Researcher: The target is the von Hippel-Lindau disease tumour suppressor beta domain-containing protein from a Planctomycetaceae bacterium, possibly one domain of it. The binder is a nanobody, and both chains are numbered sequentially.

Target sequence: MKWVPTGKTEPPKSRGGTATTIVFQNKSEQSVKLYWISYQGERRFYSELKSGKNHRQNTYSNAVWLVTDKDDKPLGHFITGGEEANAIIK

Starting nanobody: EVQLVESGGGLVQAGGSLRLSCVASGISLKNNIVAWYRQPPGNERDWVATIFEDETDYADSVKGRFTVSRDNAKNTLYLQMNSLEPEDTATYYCWDFDDNIWGQGTLVTVSS

A model of the two together, with the target as the first chain:
């Protein structure tokens, strides 16, 4: 699954899609916060992920996940594909 | 003790309408992302509609014909299906995304 760093492309709004699973892997040196971006572009908090940890999250294709630092500054985002995948946070 | 139960399926002629219900127990649907999916006979489970708070989204094949809604007081998700076509024949499931819980399904058969 492709990591899209902040500043290159703004995260799109989520759309509905096929149910699947994503495994977030925090390979950065900081704790991060995971948000789902709603159909109107609002952030919904799901979990905090410490450096070096993994988090299995049910999701669906076209769901958009925003990753921030502990102060809610955006780091990047993922757009869920049609298949189960790893999402590597750098 | 935690479950979603669908009802309202049945046999209907093309052009008709049905309303499906999904009653949750042991969990609250308020503030959750909840959705309808359907599985046509011999096929994979397809997404139909999702609701989160007052936000909704629909598959293109049902847009304008189906309406998803929720009654938080009754802890119930609804799917109003209008202008039904034979291609809408499927088992319909509700899904609570946040708790990853599926209902058992309710069969809808649309005859020509």
């Amino acid at each position: 699954m492709k990591w899209v760093p902040t500043g290159k492309t703004e995260p799109p709004k989520s759309r509905g899609g096929t149910a699947t699973t994503i495994v977030f892997q925090n390979k950065s040196e900081q704790s991060v916060k995971l948000y789902w971006i709603s159909y109107q572009g609002e952030r919904r908090f799901y979990s905090e992920l410490k450096s070096g940890k993994n988090h299995r999250q049910n999701t669906y294709s076209n769901a958009v996940w925003l990753v921030t630092d502990k102060d809610d500054k955006p780091l990047g985002h993922f757009i869920t594909g049609g298949e189960e995948a790893n999402a590597i946070i750098k | 003790e935690v479950q979603l139960v669908e009802s309202g399926g049945g046999l209907v002629q093309a052009g008709g309408s049905l309303r499906l219900s999904c009653v949750a127990s042991g969990i609250s649907l308020k503030n959750n992302i909840v959705a309808w999916y359907r599985q046509p006979p011999g096929n994979e489970r397809d997404w139909v509609a999702t609701i989160f708070e007052d936000e909704t989204d629909y598959a293109d094949s049902v847009k304008g014909r189906f309406t998803v809604s929720r009654d938080n007081a009754k802890n119930t998700l609804y799917l109003q299906m209008n202008s039904l076509e034979p291609e809408d024949t499927a088992t319909y499931y509700c899904w609570d995304f946040d708790d990853n819980i599926w209902g058992q399904g309710t069969l809808v058969t649309v005859s020509s």

How does the starting design sit?

Modeller: CDR2 and CDR3 do most of the work. The binder's Phe97 packs against the target's Tyr46, Asn58, Thr59, Tyr60 and Trp65, while Asp98 forms a salt bridge with Arg44. Phe52 covers Trp36, Ser38 and Arg44, and Ile33 also rests on Trp36. At the edge, Asp57 pairs with Arg15. Framework Trp47 packs on Gly16 and Gly17, and Trp95 and Trp102 meet Ala19. The poses and the outcomes are all computed, and any of them may be mistaken.

Researcher: Start with Asn32 to Trp in CDR1. What does Asn32 do?

Modeller: Very little: it only grazes the target's Arg44. The candidate ranks worse, so Asn32 stays. The model gives no trustworthy placement for Trp32, so its contacts can't be read. Perhaps so large a side chain fits poorly here.

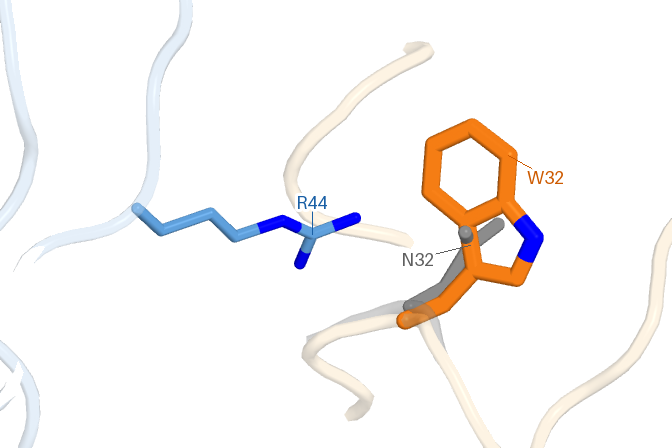
Asn32 to Trp, with the old side chain in gray, the new one in orange and the target's Arg44 in blue. Here and below, any dashes link polar atoms that lie close in one sampled model; the text counts only contacts that most of the models share.

Researcher: Next, a pair: Ile33 to Lys and Phe97 to Val. Ile33 packs on Trp36, and Phe97 fills the Tyr46, Asn58, Thr59, Tyr60 and Trp65 surface.

Modeller: This one is also a poorer predicted binder, and the parent sequence is unchanged. Neither new residue is placed reliably. Lys brings charge to a nonpolar contact and Val is smaller than Phe; either could hurt, and the pair can't say which does.

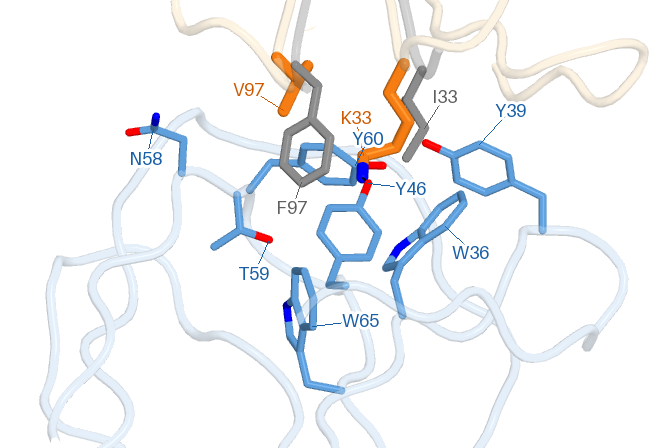
Ile33 to Lys and Phe97 to Val, near the target's Trp36, Tyr39, Tyr46, Asn58, Thr59, Tyr60 and Trp65.

Researcher: What about Asp98 to Val with Asn100 to Ser? Asp98 has the salt bridge with Arg44 and both bonds to and packs on Tyr46; Asn100 packs on the target's Asn58.

Modeller: The candidate ranks far worse and is dropped. No dependable pose emerges. Val has no charge to offer Arg44, which is a likely part of the loss, though the Ser substitution is not separated from it.

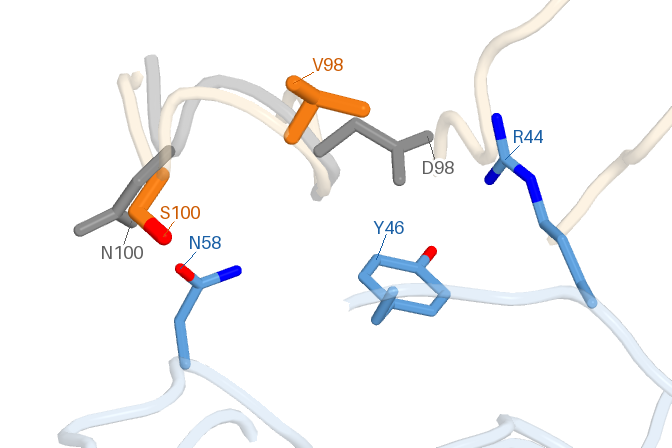
Asp98 to Val and Asn100 to Ser, laid onto the earlier design's pose, with the target's Arg44, Tyr46 and Asn58.

Researcher: Back to CDR1, with Asn32 to Arg and Ile33 to Phe. That puts a positive charge where Asn32 grazes Arg44, and an aromatic ring where Ile33 meets Trp36.

Modeller: By a wide margin, it is a poorer predicted binder. The parent sequence holds, and the new side chains have no reliable placement. Repulsion between Arg32 and the target's Arg44 is one possible reason; Phe33 may contribute too.

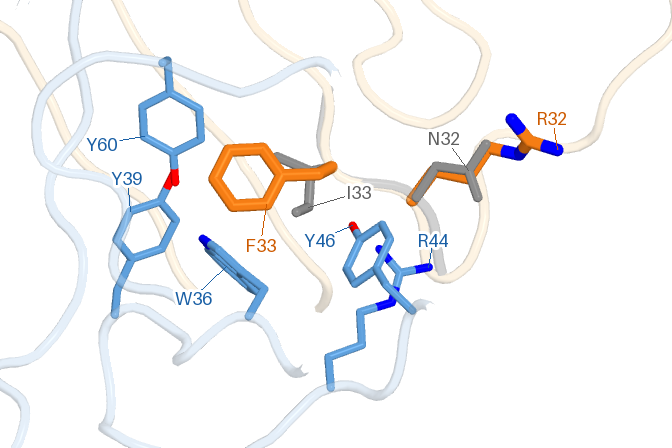
Asn32 to Arg and Ile33 to Phe, laid onto the earlier design's pose, with the target's Trp36, Tyr39, Arg44, Tyr46 and Tyr60.

Researcher: Now a single substitution in CDR2, Glu55 to Gln. Glu55 bonds to Ser38 and to the backbone of Tyr39 and Gln40, but sits close to Glu42, which has the same charge.

Modeller: The candidate ranks better, and Gln55 joins the parent sequence. It keeps those contacts and adds a hydrogen bond to Glu42. Removing a negative charge beside Glu42 probably helps in this setting.

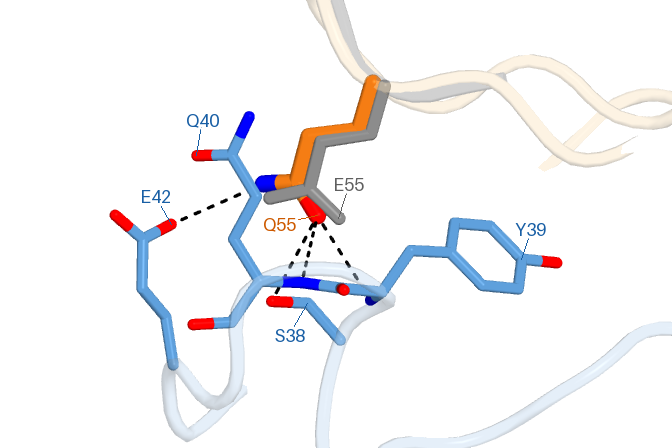
Glu55 to Gln, beside the target's Ser38, Tyr39, Gln40 and Glu42.

Researcher: With Gln55 in place, try Asn32 to Pro and Phe97 to Ile. Asn32 still does little, and Phe97 still has its broad packing.

Modeller: The pair ranks far worse, so both residues revert. The pose is too uncertain to give contacts. Ile is smaller than Phe and not aromatic, and Pro is rigid; the pair does not show which matters more.

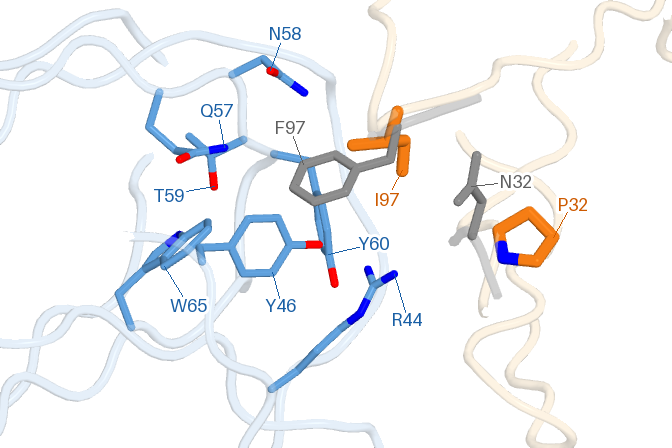
Asn32 to Pro and Phe97 to Ile, laid onto the earlier design's pose, with the target's Arg44, Tyr46, Gln57, Asn58, Thr59, Tyr60 and Trp65.

Researcher: Then Asn100 to Phe alone. Would a bigger side chain pack better on the target's Asn58?

Modeller: It is a poorer predicted binder, and Asn100 stays. Phe100 does still pack on Asn58, but the binder's Trp102 loses its contact with Ala19. The larger ring may disturb its surroundings.

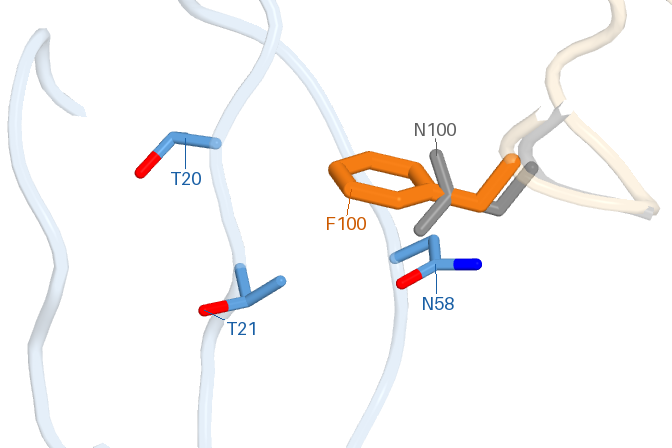
Asn100 to Phe, near the target's Thr20, Thr21 and Asn58.

Researcher: Thr50 to Asp, also alone. Thr50 packs on Tyr39.

Modeller: That ranks far worse, and Thr50 is kept. Asp50 forms a salt bridge with the target's Arg56 and a hydrogen bond to Asn58, but in a different pose. The new charge may favour that other arrangement, so a gained salt bridge is no guarantee of a better prediction.

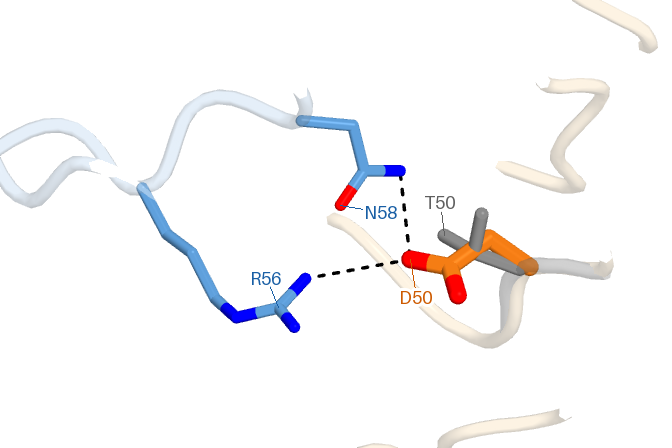
Thr50 to Asp, with the old binder laid onto the new pose, near the target's Arg56 and Asn58.

Researcher: Consider Asn31 to Asp with Ile33 to Leu. Asn31 bonds to Arg44 through its backbone, and Ile33 packs on Trp36.

Modeller: The candidate ranks about level with the parent sequence, which is retained. Both contacts survive, although Phe97 no longer packs on Asn58. Leu is nonpolar like Ile, and a backbone bond need not depend on the side chain, which fits the small effect.

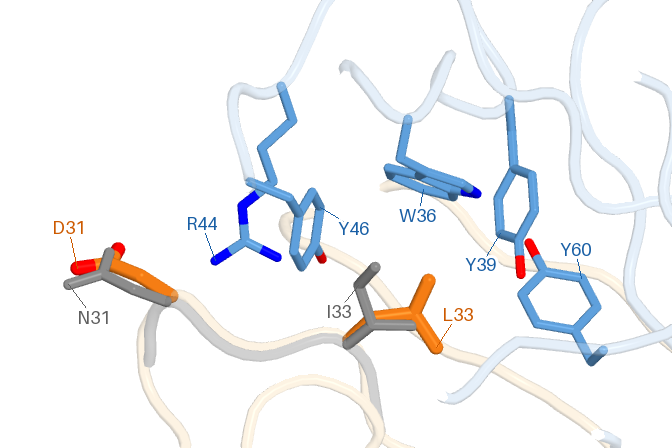
Asn31 to Asp and Ile33 to Leu, near the target's Trp36, Tyr39, Arg44, Tyr46 and Tyr60.

Researcher: Thr50 again, now to Gln, together with Asp57 to Thr. That gives up Asp57's salt bridge with Arg15 and its bond to the backbone of Gly16.

Modeller: Even so, it is a better predicted binder, and both substitutions are carried forward. Gln50 bonds to Tyr39 and packs on Tyr39 and Tyr60; Thr57 packs on Tyr39. The longer, uncharged Gln may offset the lost salt bridge, but the two effects are not separated.

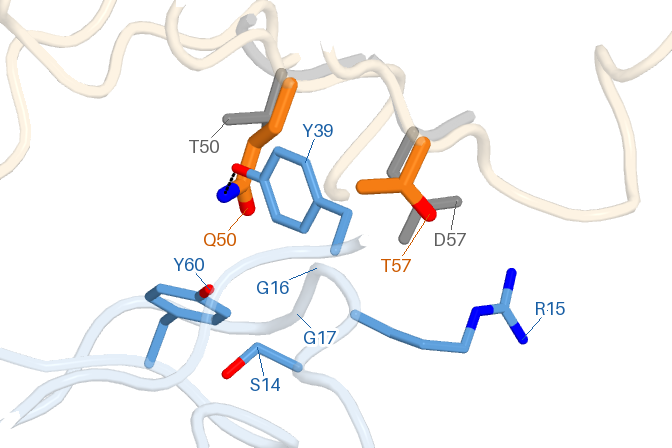
Thr50 to Gln and Asp57 to Thr, near the target's Ser14, Arg15, Gly16, Gly17, Tyr39 and Tyr60.

Researcher: From that parent sequence, Phe52 to Tyr and Phe97 to Met. Phe52 now covers Trp36, Ser38, Tyr39 and Arg44; Phe97 has its usual five partners.

Modeller: This ranks far better, and both are kept. Yet Tyr52 and Met97 pack on the same target residues as before. Trp102 regains Ala19, while Ile33 loses a contact with Arg44. These contacts don't explain so large a gain, nor which substitution drives it.

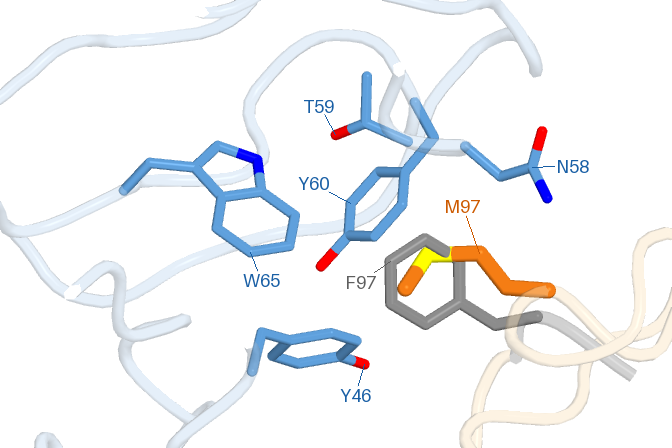
Phe97 to Met, from the candidate that also carries Phe52 to Tyr, with the target's Tyr46, Asn58, Thr59, Tyr60 and Trp65.

Researcher: How about Met97 to Arg and Asn100 to Arg? Met97 packs on those five residues, and Asn100 on Asn58.

Modeller: It falls far behind as a predicted binder, and the parent sequence stands. No convincing pose is found. Placing charge in Met97's largely aromatic surroundings is a plausible cause, with Arg100 as a possible second.

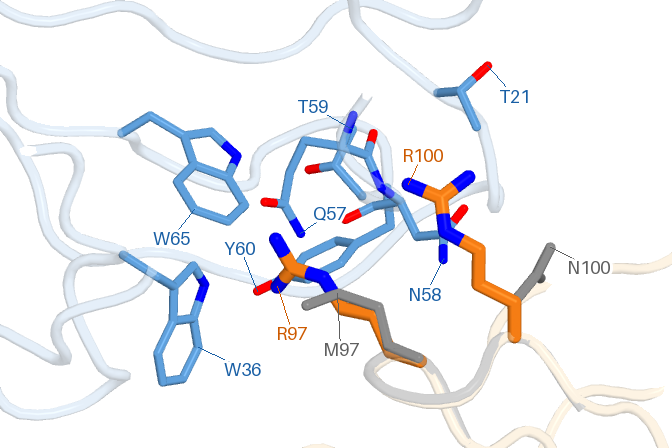
Met97 to Arg and Asn100 to Arg, laid onto the earlier design's pose, with the target's Thr21, Trp36, Gln57, Asn58, Thr59, Tyr60 and Trp65.

Researcher: Does Gln55 still matter? Put Glu back: Gln55 to Glu, losing the bond to Glu42.

Modeller: There is hardly any difference in rank, and Gln55 stays. Glu55 keeps its bonds to Ser38 and the backbone of Tyr39 and Gln40. The binder's Glu53 is no longer close to Glu42, which may compensate. The earlier benefit of Gln seems to depend on the rest of the sequence.

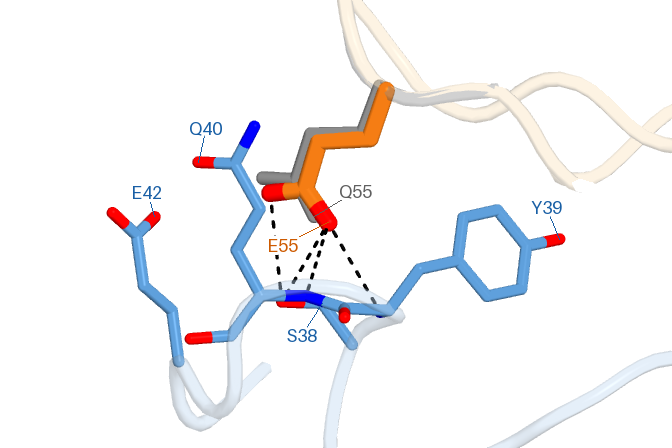
Gln55 to Glu, beside the target's Ser38, Tyr39, Gln40 and Glu42.

Researcher: The same Gln55 to Glu, now with Asn31 to Lys? Asn31 still uses its backbone to reach Arg44.

Modeller: Again it ranks about the same, so neither is adopted. Lys31 keeps the backbone bond, and Glu55 behaves as it did alone. The side chain at 31 probably matters little to that bond.

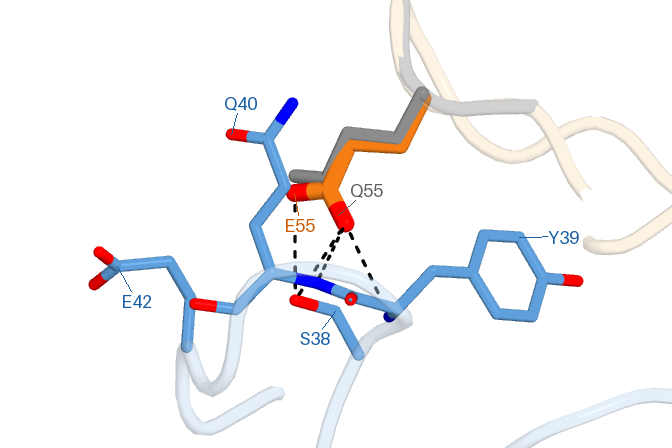
Gln55 to Glu, from the candidate that also carries Asn31 to Lys, with the target's Ser38, Tyr39, Gln40 and Glu42.

Researcher: Tyr52 to Arg with Asn100 to Arg. Tyr52 covers Trp36, Ser38, Tyr39 and Arg44, and Asn100 packs on Asn58.

Modeller: The candidate ranks far worse and is rejected. Arg52 keeps only Trp36 and Arg44, and Arg100 lies close to Arg56. Glu53 gains a salt bridge with Arg44, but Asp98 loses its own. Like charges facing each other probably weaken the predicted binding.

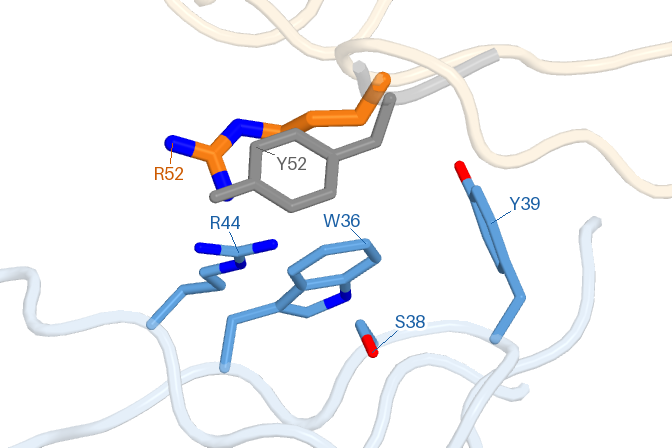
Tyr52 to Arg, from the candidate that also carries Asn100 to Arg, with the target's Trp36, Ser38, Tyr39 and Arg44.

Researcher: Thr56 to Ile and Asp98 to Ser. Thr56 only skims Tyr39; Asp98 holds Arg44 and Tyr46.

Modeller: It is a poorer predicted binder, so both revert. Ile56 does no more than Thr56 did. Ser98 makes a backbone bond to Asn58 but loses Arg44 and Tyr46, and Gln50 gains a bond to the backbone of Gly17. Losing the charge at 98 is the likelier cause, though not an isolated one.

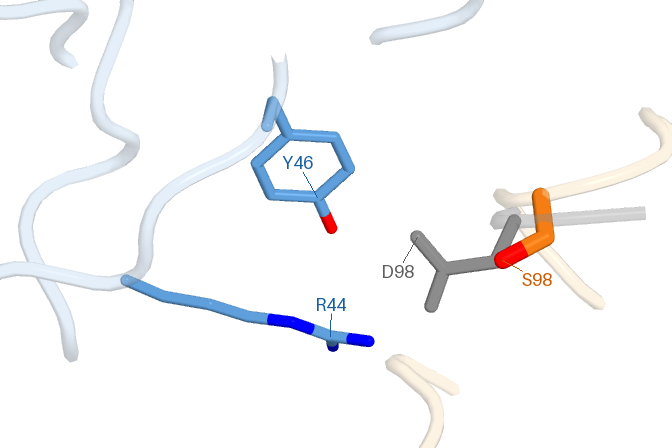
Asp98 to Ser, from the candidate that also carries Thr56 to Ile, with the target's Arg44 and Tyr46.

Researcher: And Thr57 to Asn, where Thr57 packs on Tyr39?

Modeller: No real change in rank, so Thr57 remains. Asn57 makes only slight contact with Ser14, Arg15 and Tyr39. Gln50 gains a bond to the backbone of Gly16 but stops packing on Tyr60, a trade that may roughly balance.

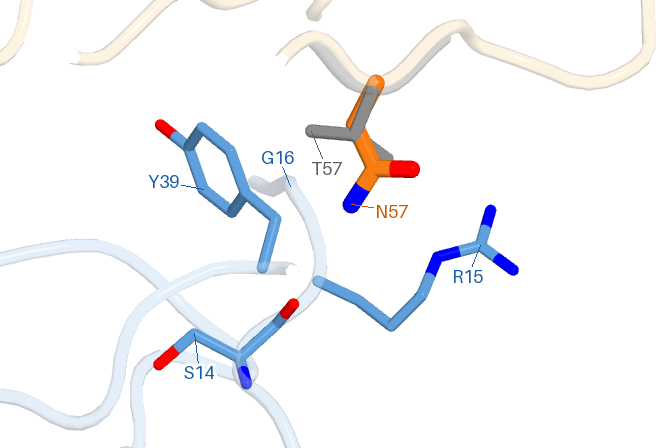
Thr57 to Asn, near the target's Ser14, Arg15, Gly16 and Tyr39.

Researcher: Which sequence is the overall best?

Modeller: The parent sequence as it now stands, with Gln50, Tyr52, Gln55, Thr57 and Met97. It ranks far better than the starting design, with a confident predicted interface.

Best design: EVQLVESGGGLVQAGGSLRLSCVASGISLKNNIVAWYRQPPGNERDWVAQIYEDQTTYADSVKGRFTVSRDNAKNTLYLQMNSLEPEDTATYYCWDMDDNIWGQGTLVTVSS

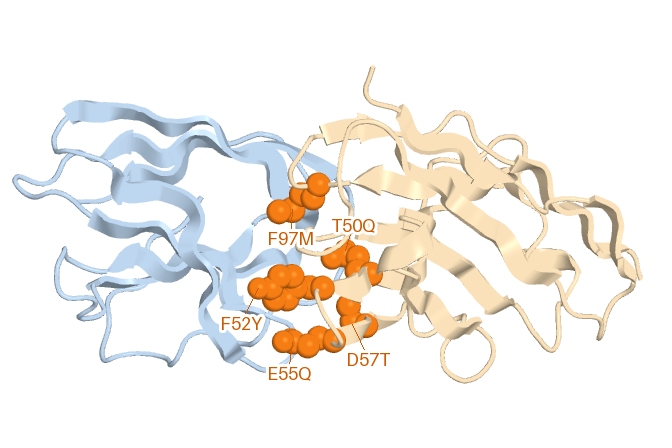
The whole final complex, with the target in pale blue, the binder in pale orange and the side chains that differ from the start as orange spheres.

Researcher: So what does this target want from a binder?

Modeller: The predictions favour a large, nonpolar side chain at 97, facing Tyr46, Asn58, Thr59, Tyr60 and Trp65. Phe and Met both serve; Val, Ile and Arg appear only in losing pairs. At 52 they favour an aromatic residue over Trp36 and Arg44, and at 33 a nonpolar one, Ile or Leu, on Trp36.

Asp98 looks valuable for its negative charge towards Arg44: both replacements rank worse, though each came with a partner. Asn100 is best left alone, since Phe fails by itself and Ser and Arg fail in pairs. Asn32 also seems worth keeping: Trp fails alone, Arg and Pro in company.

Position 50 suits an uncharged residue, with Gln in the best design and Asp clearly unfavourable. Positions 31, 55 and 57 are more forgiving in the later designs.

Above all, avoid adding positive charge near Arg44 and Arg56, or charge within the aromatic surface. And don't count salt bridges alone: losing the one to Arg15 accompanies a gain, while gaining one to Arg56 accompanies a large loss.